# Substitutions in a nanobody against GrpE

The starting design is a nanobody with no reliably predicted position on its target, the nucleotide exchange factor GrpE from Cyanobacteriota. All structures and binding effects described here come from computation rather than measurement.

Target sequence: MTDVTNQNGDTAATEGTEGTENEPVTAEALAEVIAEFEQYRERLVNETLAAAKKAKMSKKATMENLDPVLQEIDTTLQNLRAQHATLIAAE

Starting nanobody: QLQLVESGGGLVQAGGSMRLSCAASGSISNYNMGWHRQAPGKQRELVAAIIDIVILEDDSVKGRFTISRDNTKNTVYLQMNSLKVEDTAVYYCARLTSDEDRPDYWGQGTQVTVSS

Folding the sequences together gives this model.
């Protein structure tokens, strides 16, 4: 049983009608998205701190600019991890 | 090869404003970008950077300089306000690598001279 199950729901509308089915989100696809966000977060922190040091930017000022972005990323990761855990439990 | 060309420098009185532009010959949307300056007798130093969407500014210019970019024009800007004589320097645009923001391409620089 492979990675992908495809489709687009049909039904009348639309342009379909039925004709197709929605693709389900797999636990593996979601794990890949989570890993990409985790890698992005680490890169953002490392590159931001390196640039702040070169620019002689205070730690306080650096975190004031970085923290809001990290908070958005962390909220997204929390939601994705919860969704992933639900998918794993259902398998 | 990426080319970076700065423009907008010149002579300005202290307290004045100036906007520098850095035109790139290719896409810069996926890269960190920085403005550096080199004052007479000093080392080249990073004064502002865009790290993805995070803006960084050297403490000596915070609140006075603003880095921005327009990815549709492949251009990076440095808005400089409340200029001081100590801001006199050659300003360089650079593309920053993910390896500790080490520059891999530089512009030729544009002179900014602030008179009292």
């Amino acid at each position: 049983m492979t990675d992908v199950t495809n489709q687009n729901g049909d039904t009348a509308a639309t342009e379909g009608t039925e004709g197709t089915e929605n693709e389900p989100v797999t636990a593996e696809a979601l794990a890949e998205v989570i890993a990409e966000f985790e890698q992005y977060r680490e890169r953002l922190v490392n590159e931001t701190l390196a640039a702040a040091k070169k620019a002689k930017m205070s730690k306080k000022a650096t975190m004031e600019n970085l923290d809001p972005v990290l908070q958005e990323i962390d909220t997204t990761l929390q939601n994705l991890r919860a969704q992933h855990a639900t998918l794993i439990a259902a398998e | 090869q990426l080319q970076l060309v700065e423009s907008g420098g010149g002579l300005v009185q202290a307290g004045g404003s100036m906007r520098l532009s850095c035109a790139a010959s290719g896409s810069i949307s996926n890269y960190n970008m920085g403005w550096h300056r080199q004052a007479p007798g000093k080392q080249r130093e990073l004064v502002a950077a865009i790290i993805d969407i995070v803006i960084l500014e050297d403490d000596s210019v915070k609140g006075r300089f603003t880095i921005s970019r327009d990815n549709t024009k492949n251009t990076v800007y440095l808005q400089m306000n409340s200029l001081k004589v100590e801001d006199t320097a050659v300003y360089y645009c650079a593309r920053l690598t993910s390896d500790e923001d080490r520059p891999d391409y530089w512009g030729q620089g544009t002179q900014v001279t602030v008179s009292s």

Numbering runs sequentially along each chain, not by an antibody scheme. Every substitution is in the nanobody, whose binding loops are CDR1, CDR2 and CDR3, and each step is compared with the best design so far.

## p.Leu56Phe

What does an aromatic ring do at this CDR2 position?

Result: The variant scores below the start and is dropped. Neither has a dependable pose, so contacts cannot explain the difference.

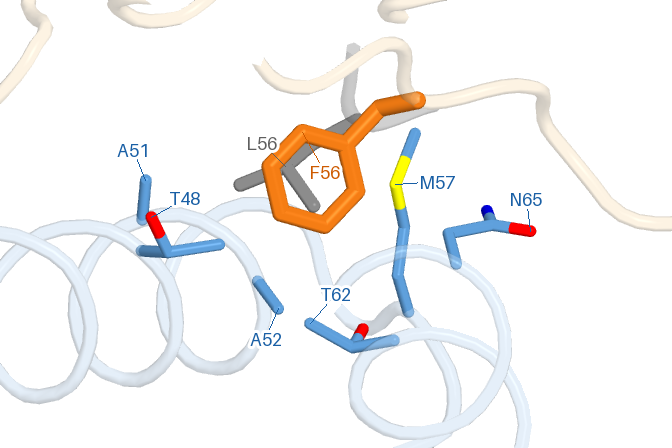
p.Leu56Phe, with the old side chain gray, the new one orange, and GrpE residues, including Ala52 and Met57, blue. Here and below, any dashes link polar atoms that lie close in one sampled model; the description keeps to bonds found in a majority of the models.

## p.Leu96Ile

Does moving a side-chain branch in CDR3 matter?

Result: The predicted gain is large, and Ile96 is kept. The nanobody now has a credible pose, although Ile96 only grazes GrpE Ala51. Branching nearer the backbone may help shape the loop.

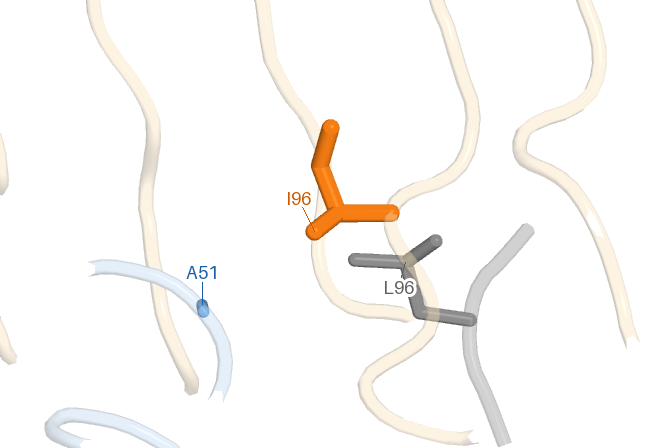
p.Leu96Ile beside GrpE Ala51.

## p.Leu56Pro

How does proline fare in CDR2?

Result: It is predicted to be very damaging. Leu56 rests against GrpE Thr48, Ala51, Ala52 and Thr62, whereas the variant cannot be placed reliably. Proline probably sacrifices that packing and constrains the backbone.

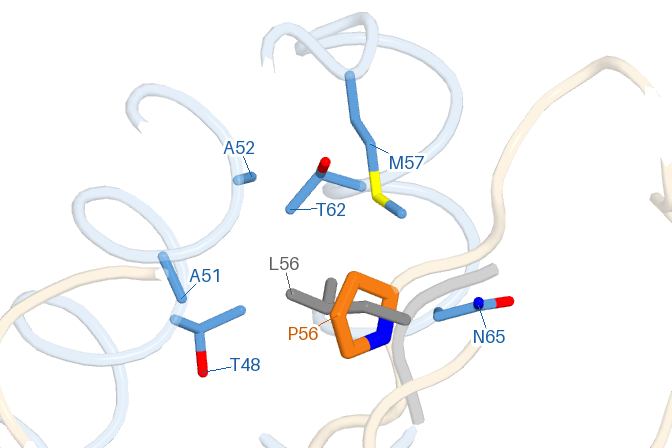
p.Leu56Pro laid onto the earlier pose, near GrpE Thr48, Ala52 and Thr62.

## p.Asp58Gly

What follows from removing an acidic CDR2 side chain?

Result: Binding is predicted to improve, and Gly58 is carried forward. Aspartate brushes GrpE Met57, while glycine brushes both Ala55 and Met57. Neighbouring nanobody Asp59 gains a backbone-to-backbone hydrogen bond with GrpE Ala55, perhaps allowed by glycine's flexibility. Framework Leu46 shifts from GrpE Met57 to Lys54, while packing with GrpE Thr62 and a salt bridge to GrpE Glu64 are lost.

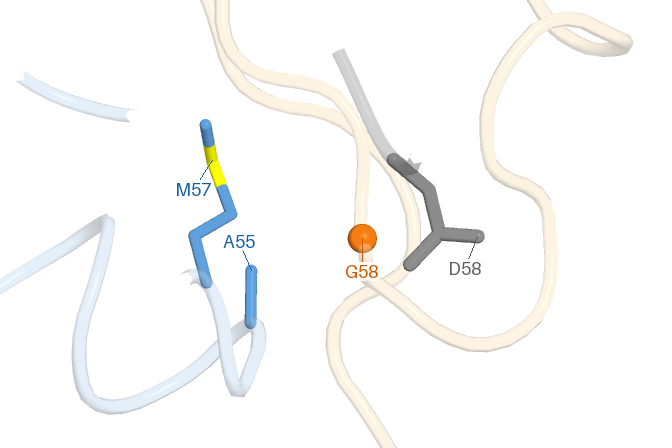
p.Asp58Gly with GrpE Ala55 and Met57.

## p.Val54Tyr

How does a larger residue suit this CDR2 site?

Result: It scores far below the best design so far. Val54 nestles among Leu44, Asn65, Leu66 and Val69 on GrpE's helices. Tyrosine leaves no clear pose, probably being too bulky for this mostly nonpolar patch.

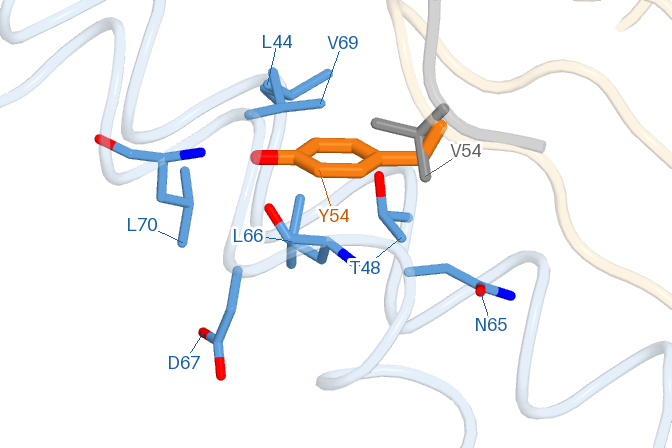
p.Val54Tyr laid onto the earlier pose, among GrpE Leu44, Leu66 and Val69.

## p.Val54Gly

What if that position has no side chain?

Result: A large loss is predicted, and the pose becomes uncertain. Glycine offers nothing to replace valine's contacts, presumably leaving the patch uncovered.

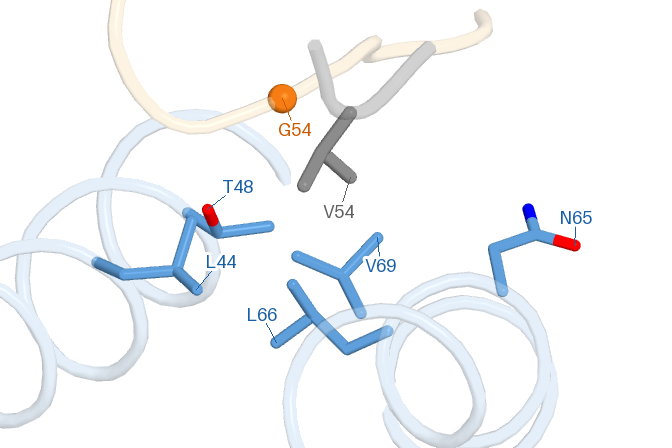
p.Val54Gly with GrpE Leu44, Leu66 and Val69.

## p.Val54Ala

And with a single methyl group there?

Result: Alanine is also predicted to impair binding severely, with no trustworthy placement. Together, the three variants suggest a site matched to valine's size, and Val54 stays.

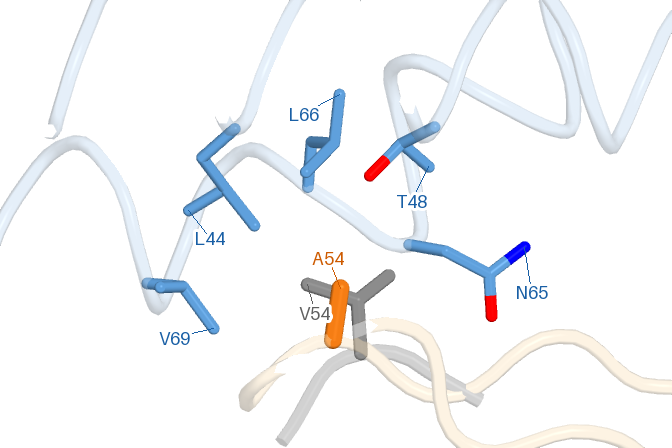
p.Val54Ala with GrpE Leu44, Leu66 and Val69.

## p.Asn32Leu

What happens when a CDR1 amide becomes a hydrocarbon?

Result: The substitution is predicted to be highly damaging. Asn32 hydrogen-bonds to GrpE Glu47. Leucine's side chain cannot, which may be why the variant lacks a settled pose.

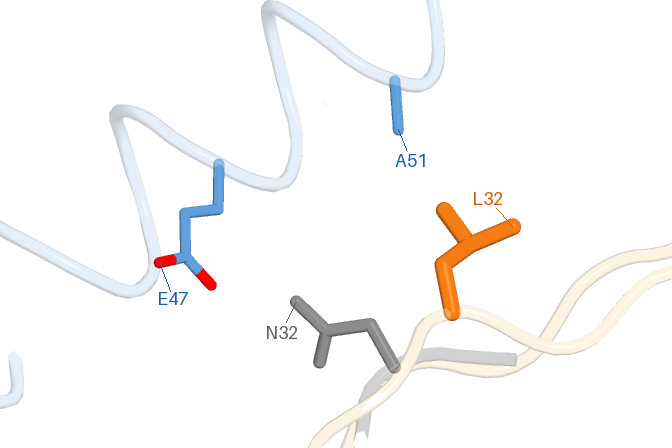
p.Asn32Leu near GrpE Glu47 and Ala51.

## p.Leu56Tyr

How does tyrosine compare with this CDR2 leucine?

Result: It scores far below leucine. Leu56 at this stage lies against GrpE Thr48, Ala51, Ala52 and Met57. No reliable pose emerges with tyrosine, whose rigid ring may fit that surface poorly.

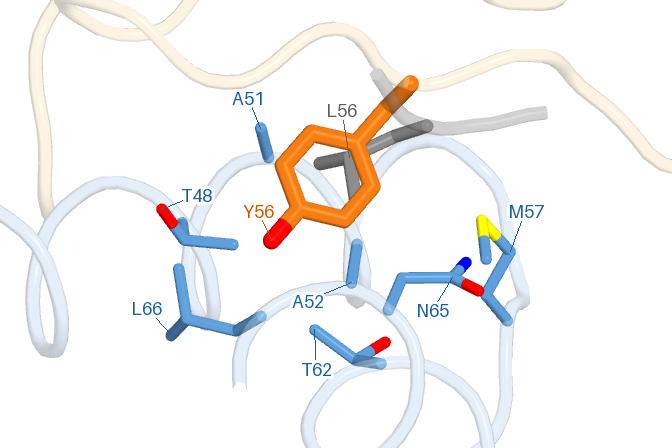
p.Leu56Tyr among GrpE Thr48, Ala51, Ala52 and Met57.

## p.Arg102Glu and p.Asp104Phe

What do a charge reversal and an aromatic ring do together in CDR3?

Result: The pair is predicted to be highly advantageous, and both are kept. Neither old residue touches the target consistently. Now Glu102 makes a backbone hydrogen bond with GrpE Lys54, and Phe104 lies against GrpE Lys54 and Ala55. A ring can cover lysine's hydrocarbon stem, and glutamate may suit this lysine-rich stretch, but neither substitution is tested alone.

Elsewhere, nanobody Asp52 and Ile53 gain packing with GrpE Leu44, and nanobody Leu56 with GrpE Asn65. Nanobody Leu46, Ile51 and Ile55 give up contacts.

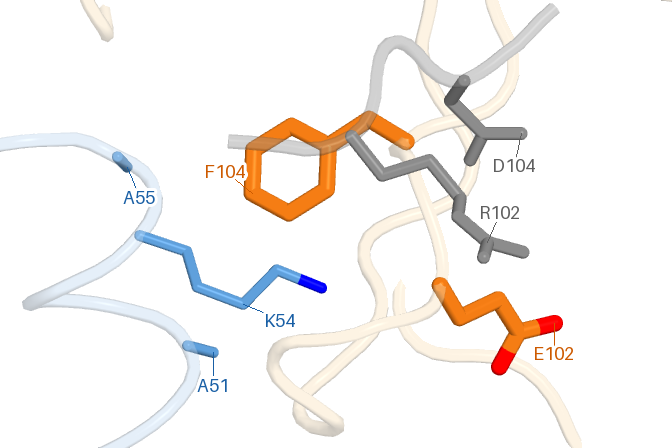
p.Arg102Glu and p.Asp104Phe near GrpE Ala51, Lys54 and Ala55, with the old binder laid onto the new pose.

## p.Leu56His

What is the effect of a polar ring in CDR2?

Result: A large predicted loss follows. Leu56 now contacts GrpE Ala52, Met57 and Asn65, while histidine leaves the placement unresolved. The site appears to prefer leucine's shape and nonpolar character.

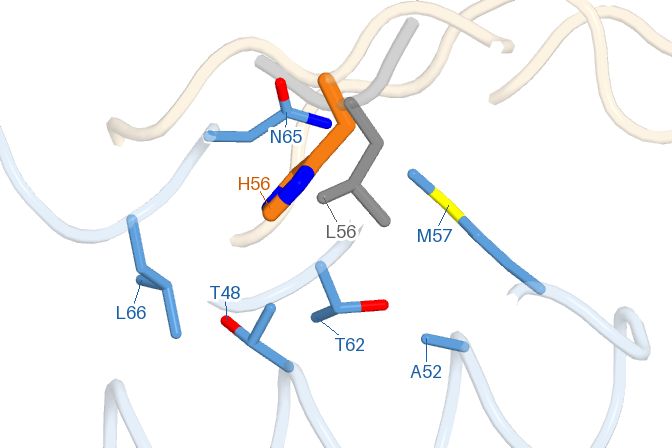
p.Leu56His with GrpE Ala52, Met57 and Asn65.

## p.Glu57Tyr and p.Phe104Asp

What if CDR2 receives a ring while position 104 returns to aspartate?

Result: Predicted binding is greatly impaired. Glu57 skims GrpE Met57 and Asn65, and tyrosine skims only Met57. Asp104 loses phenylalanine's contacts with GrpE Lys54 and Ala55, and the recently gained CDR2 packing disappears.

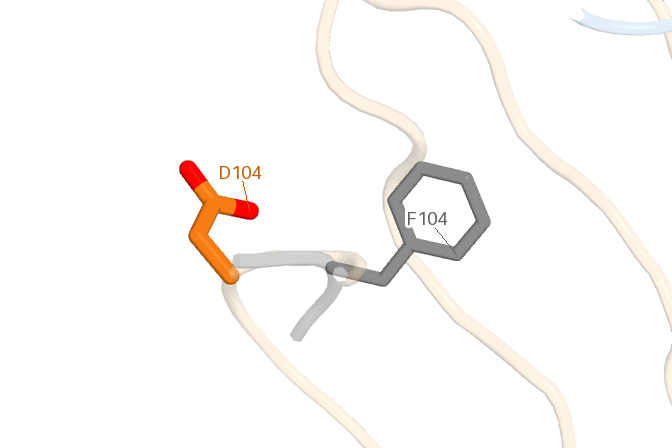
p.Phe104Asp, with the old binder laid onto the new pose and no GrpE residue close enough to draw.

## p.Ile51Glu and p.Asp52Lys

How do adjacent charge changes affect CDR2?

Result: They are predicted to be very damaging, leaving no convincing pose. Ile51 ordinarily meets GrpE Thr48, while Asp52 hydrogen-bonds to GrpE Tyr40 and lies against Tyr40 and Leu44. Burying a charge or losing that bond could be responsible.

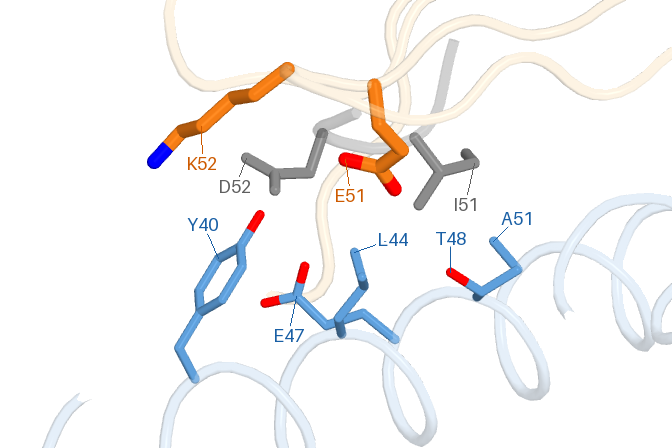
p.Ile51Glu and p.Asp52Lys laid onto the earlier pose, near GrpE Tyr40, Leu44 and Thr48.

## p.Asn30Asp and p.Phe104Asp

What comes of placing aspartates in CDR1 and CDR3?

Result: The variant scores far below the best design so far. Position 30 makes no lasting contact either way, while position 104 again releases GrpE Lys54 and Ala55. The missing ring is the likelier cause, though it is not isolated.

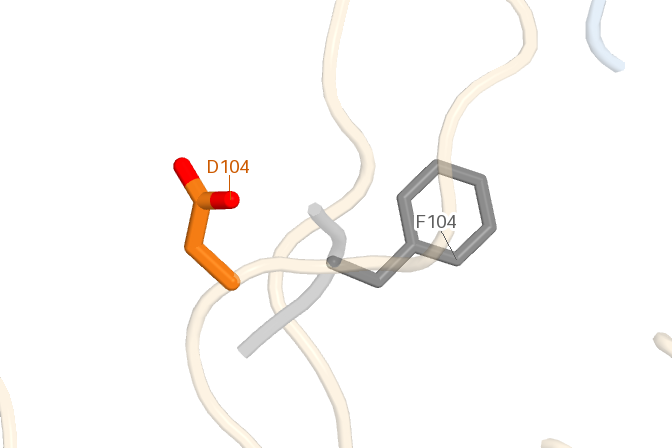
p.Phe104Asp, with the old binder laid onto the new pose and no GrpE residue within drawing range.

## p.Ile55Leu

Does exchanging isomers in CDR2 make a difference?

Result: A loss is predicted, so Ile55 stays. Both residues only graze GrpE Asn65. Nanobody Ser98 trades a hydrogen bond to the backbone of GrpE Glu47 for packing against GrpE Ala51, suggesting an indirect cost.

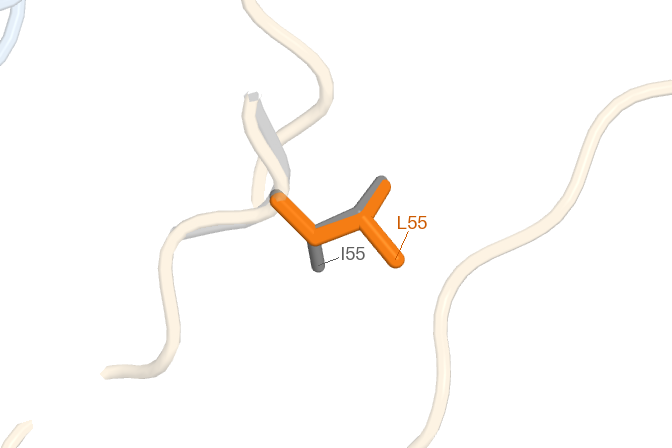
p.Ile55Leu, with no GrpE residue near enough to show.

## p.Asp52Asn and p.Glu57Arg

What happens when two CDR2 acids are replaced?

Result: The pair is predicted to impair binding sharply. Asn52 still touches GrpE Leu44 but hydrogen-bonds to GrpE Glu47 instead of Tyr40. Arg57 keeps glutamate's glancing contacts. Either the changed bonding partner or the more positive loop may be to blame.

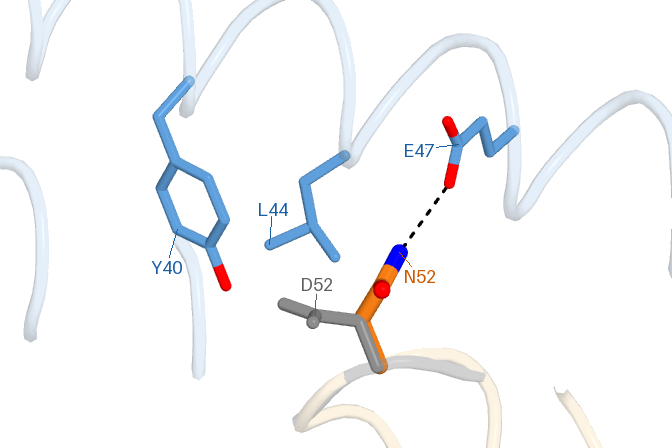
p.Asp52Asn with GrpE Tyr40, Leu44 and Glu47.

## p.Ile53Val and p.Leu56Val

How does CDR2 respond to two shorter nonpolar side chains?

Result: The predicted loss is large, and the pose is no longer dependable. Ile53 reaches GrpE Leu44 and Val69, and Leu56 reaches GrpE Ala52, Met57 and Asn65. Valine may fall short at either site.

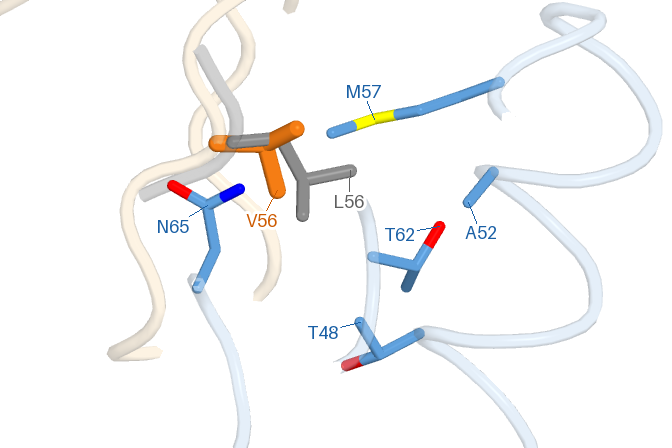
p.Leu56Val laid onto the earlier pose, near GrpE Ala52, Met57 and Asn65.

## p.Ile96Glu and p.Glu102Lys

What does rearranging charge in CDR3 do?

Result: It is predicted to be strongly damaging. Glu96 replaces a faint contact with GrpE Ala51 by a salt bridge to GrpE Lys54. However, position 102 loses its backbone hydrogen bond with that lysine, possibly through repulsion, and some CDR2 packing goes. A new salt bridge does not guarantee a net gain.

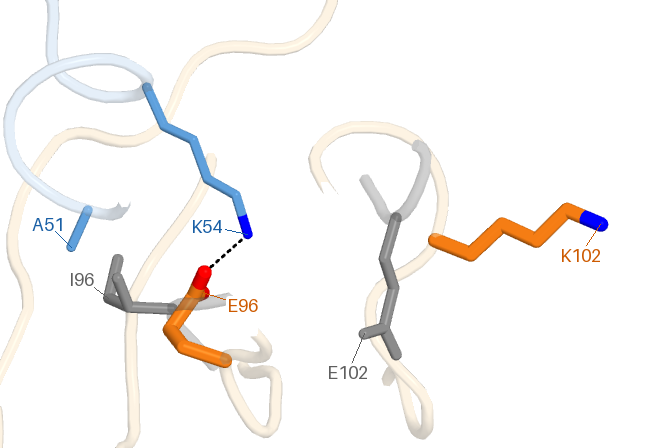
p.Ile96Glu and p.Glu102Lys with GrpE Ala51 and Lys54.

## p.Ile51Tyr and p.Phe104Arg

How does tyrosine in CDR2 combine with arginine in CDR3?

Result: The combination scores far below the best design so far. Position 51 exchanges GrpE Thr48 for Arg43, Leu44 and Glu47, hydrogen-bonding to Arg43. Arg104 holds none of phenylalanine's contacts, perhaps repelled by GrpE Lys54. The two effects cannot be separated.

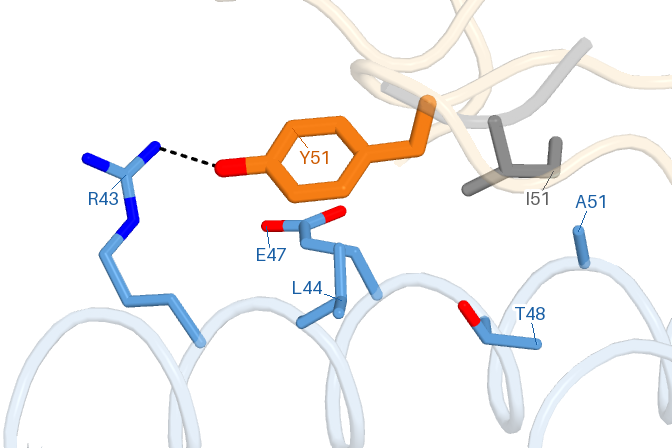
p.Ile51Tyr with GrpE Arg43, Leu44, Glu47 and Thr48.

## The best design and what GrpE favors

The best design overall carries p.Asp58Gly, p.Leu96Ile, p.Arg102Glu and p.Asp104Phe. It scores far above the start and has a confidently predicted interface.

Final nanobody: QLQLVESGGGLVQAGGSMRLSCAASGSISNYNMGWHRQAPGKQRELVAAIIDIVILEGDSVKGRFTISRDNTKNTVYLQMNSLKVEDTAVYYCARITSDEDEPFYWGQGTQVTVSS

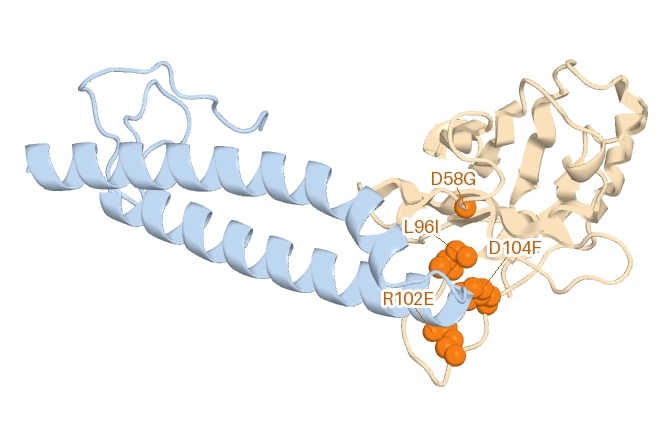
The final complex, with GrpE pale blue, the nanobody pale orange, and side chains that differ from the start as orange spheres.

The predictions favor a CDR2 with closely fitted aliphatic side chains. The clearest cases are Val54, against GrpE Leu44, Leu66 and Val69, and Leu56, against GrpE Ala52, Met57 and Asn65. Nanobody Ile51 and Ile53 extend this surface. Around it, nanobody Asp52 hydrogen-bonds to GrpE Tyr40, and framework Lys62 again forms a salt bridge with GrpE Glu64.

In CDR3, they favor surrounding GrpE Lys54 with hydrogen bonds from nanobody Thr97, Asp99 and Glu102 and with the ring of Phe104. The nanobody's Ile96, Ile55 and Gly58 are preferred despite scant contact, possibly for loop shape.

On the nanobody, the predictions argue against shrinking Val54 or enlarging it to tyrosine, putting rings at position 56, and replacing polar Asn32 with leucine. Less certainly, because the evidence comes from pairs, they also argue against positive charge at positions 52, 57 and 102, and against either charge in place of Phe104.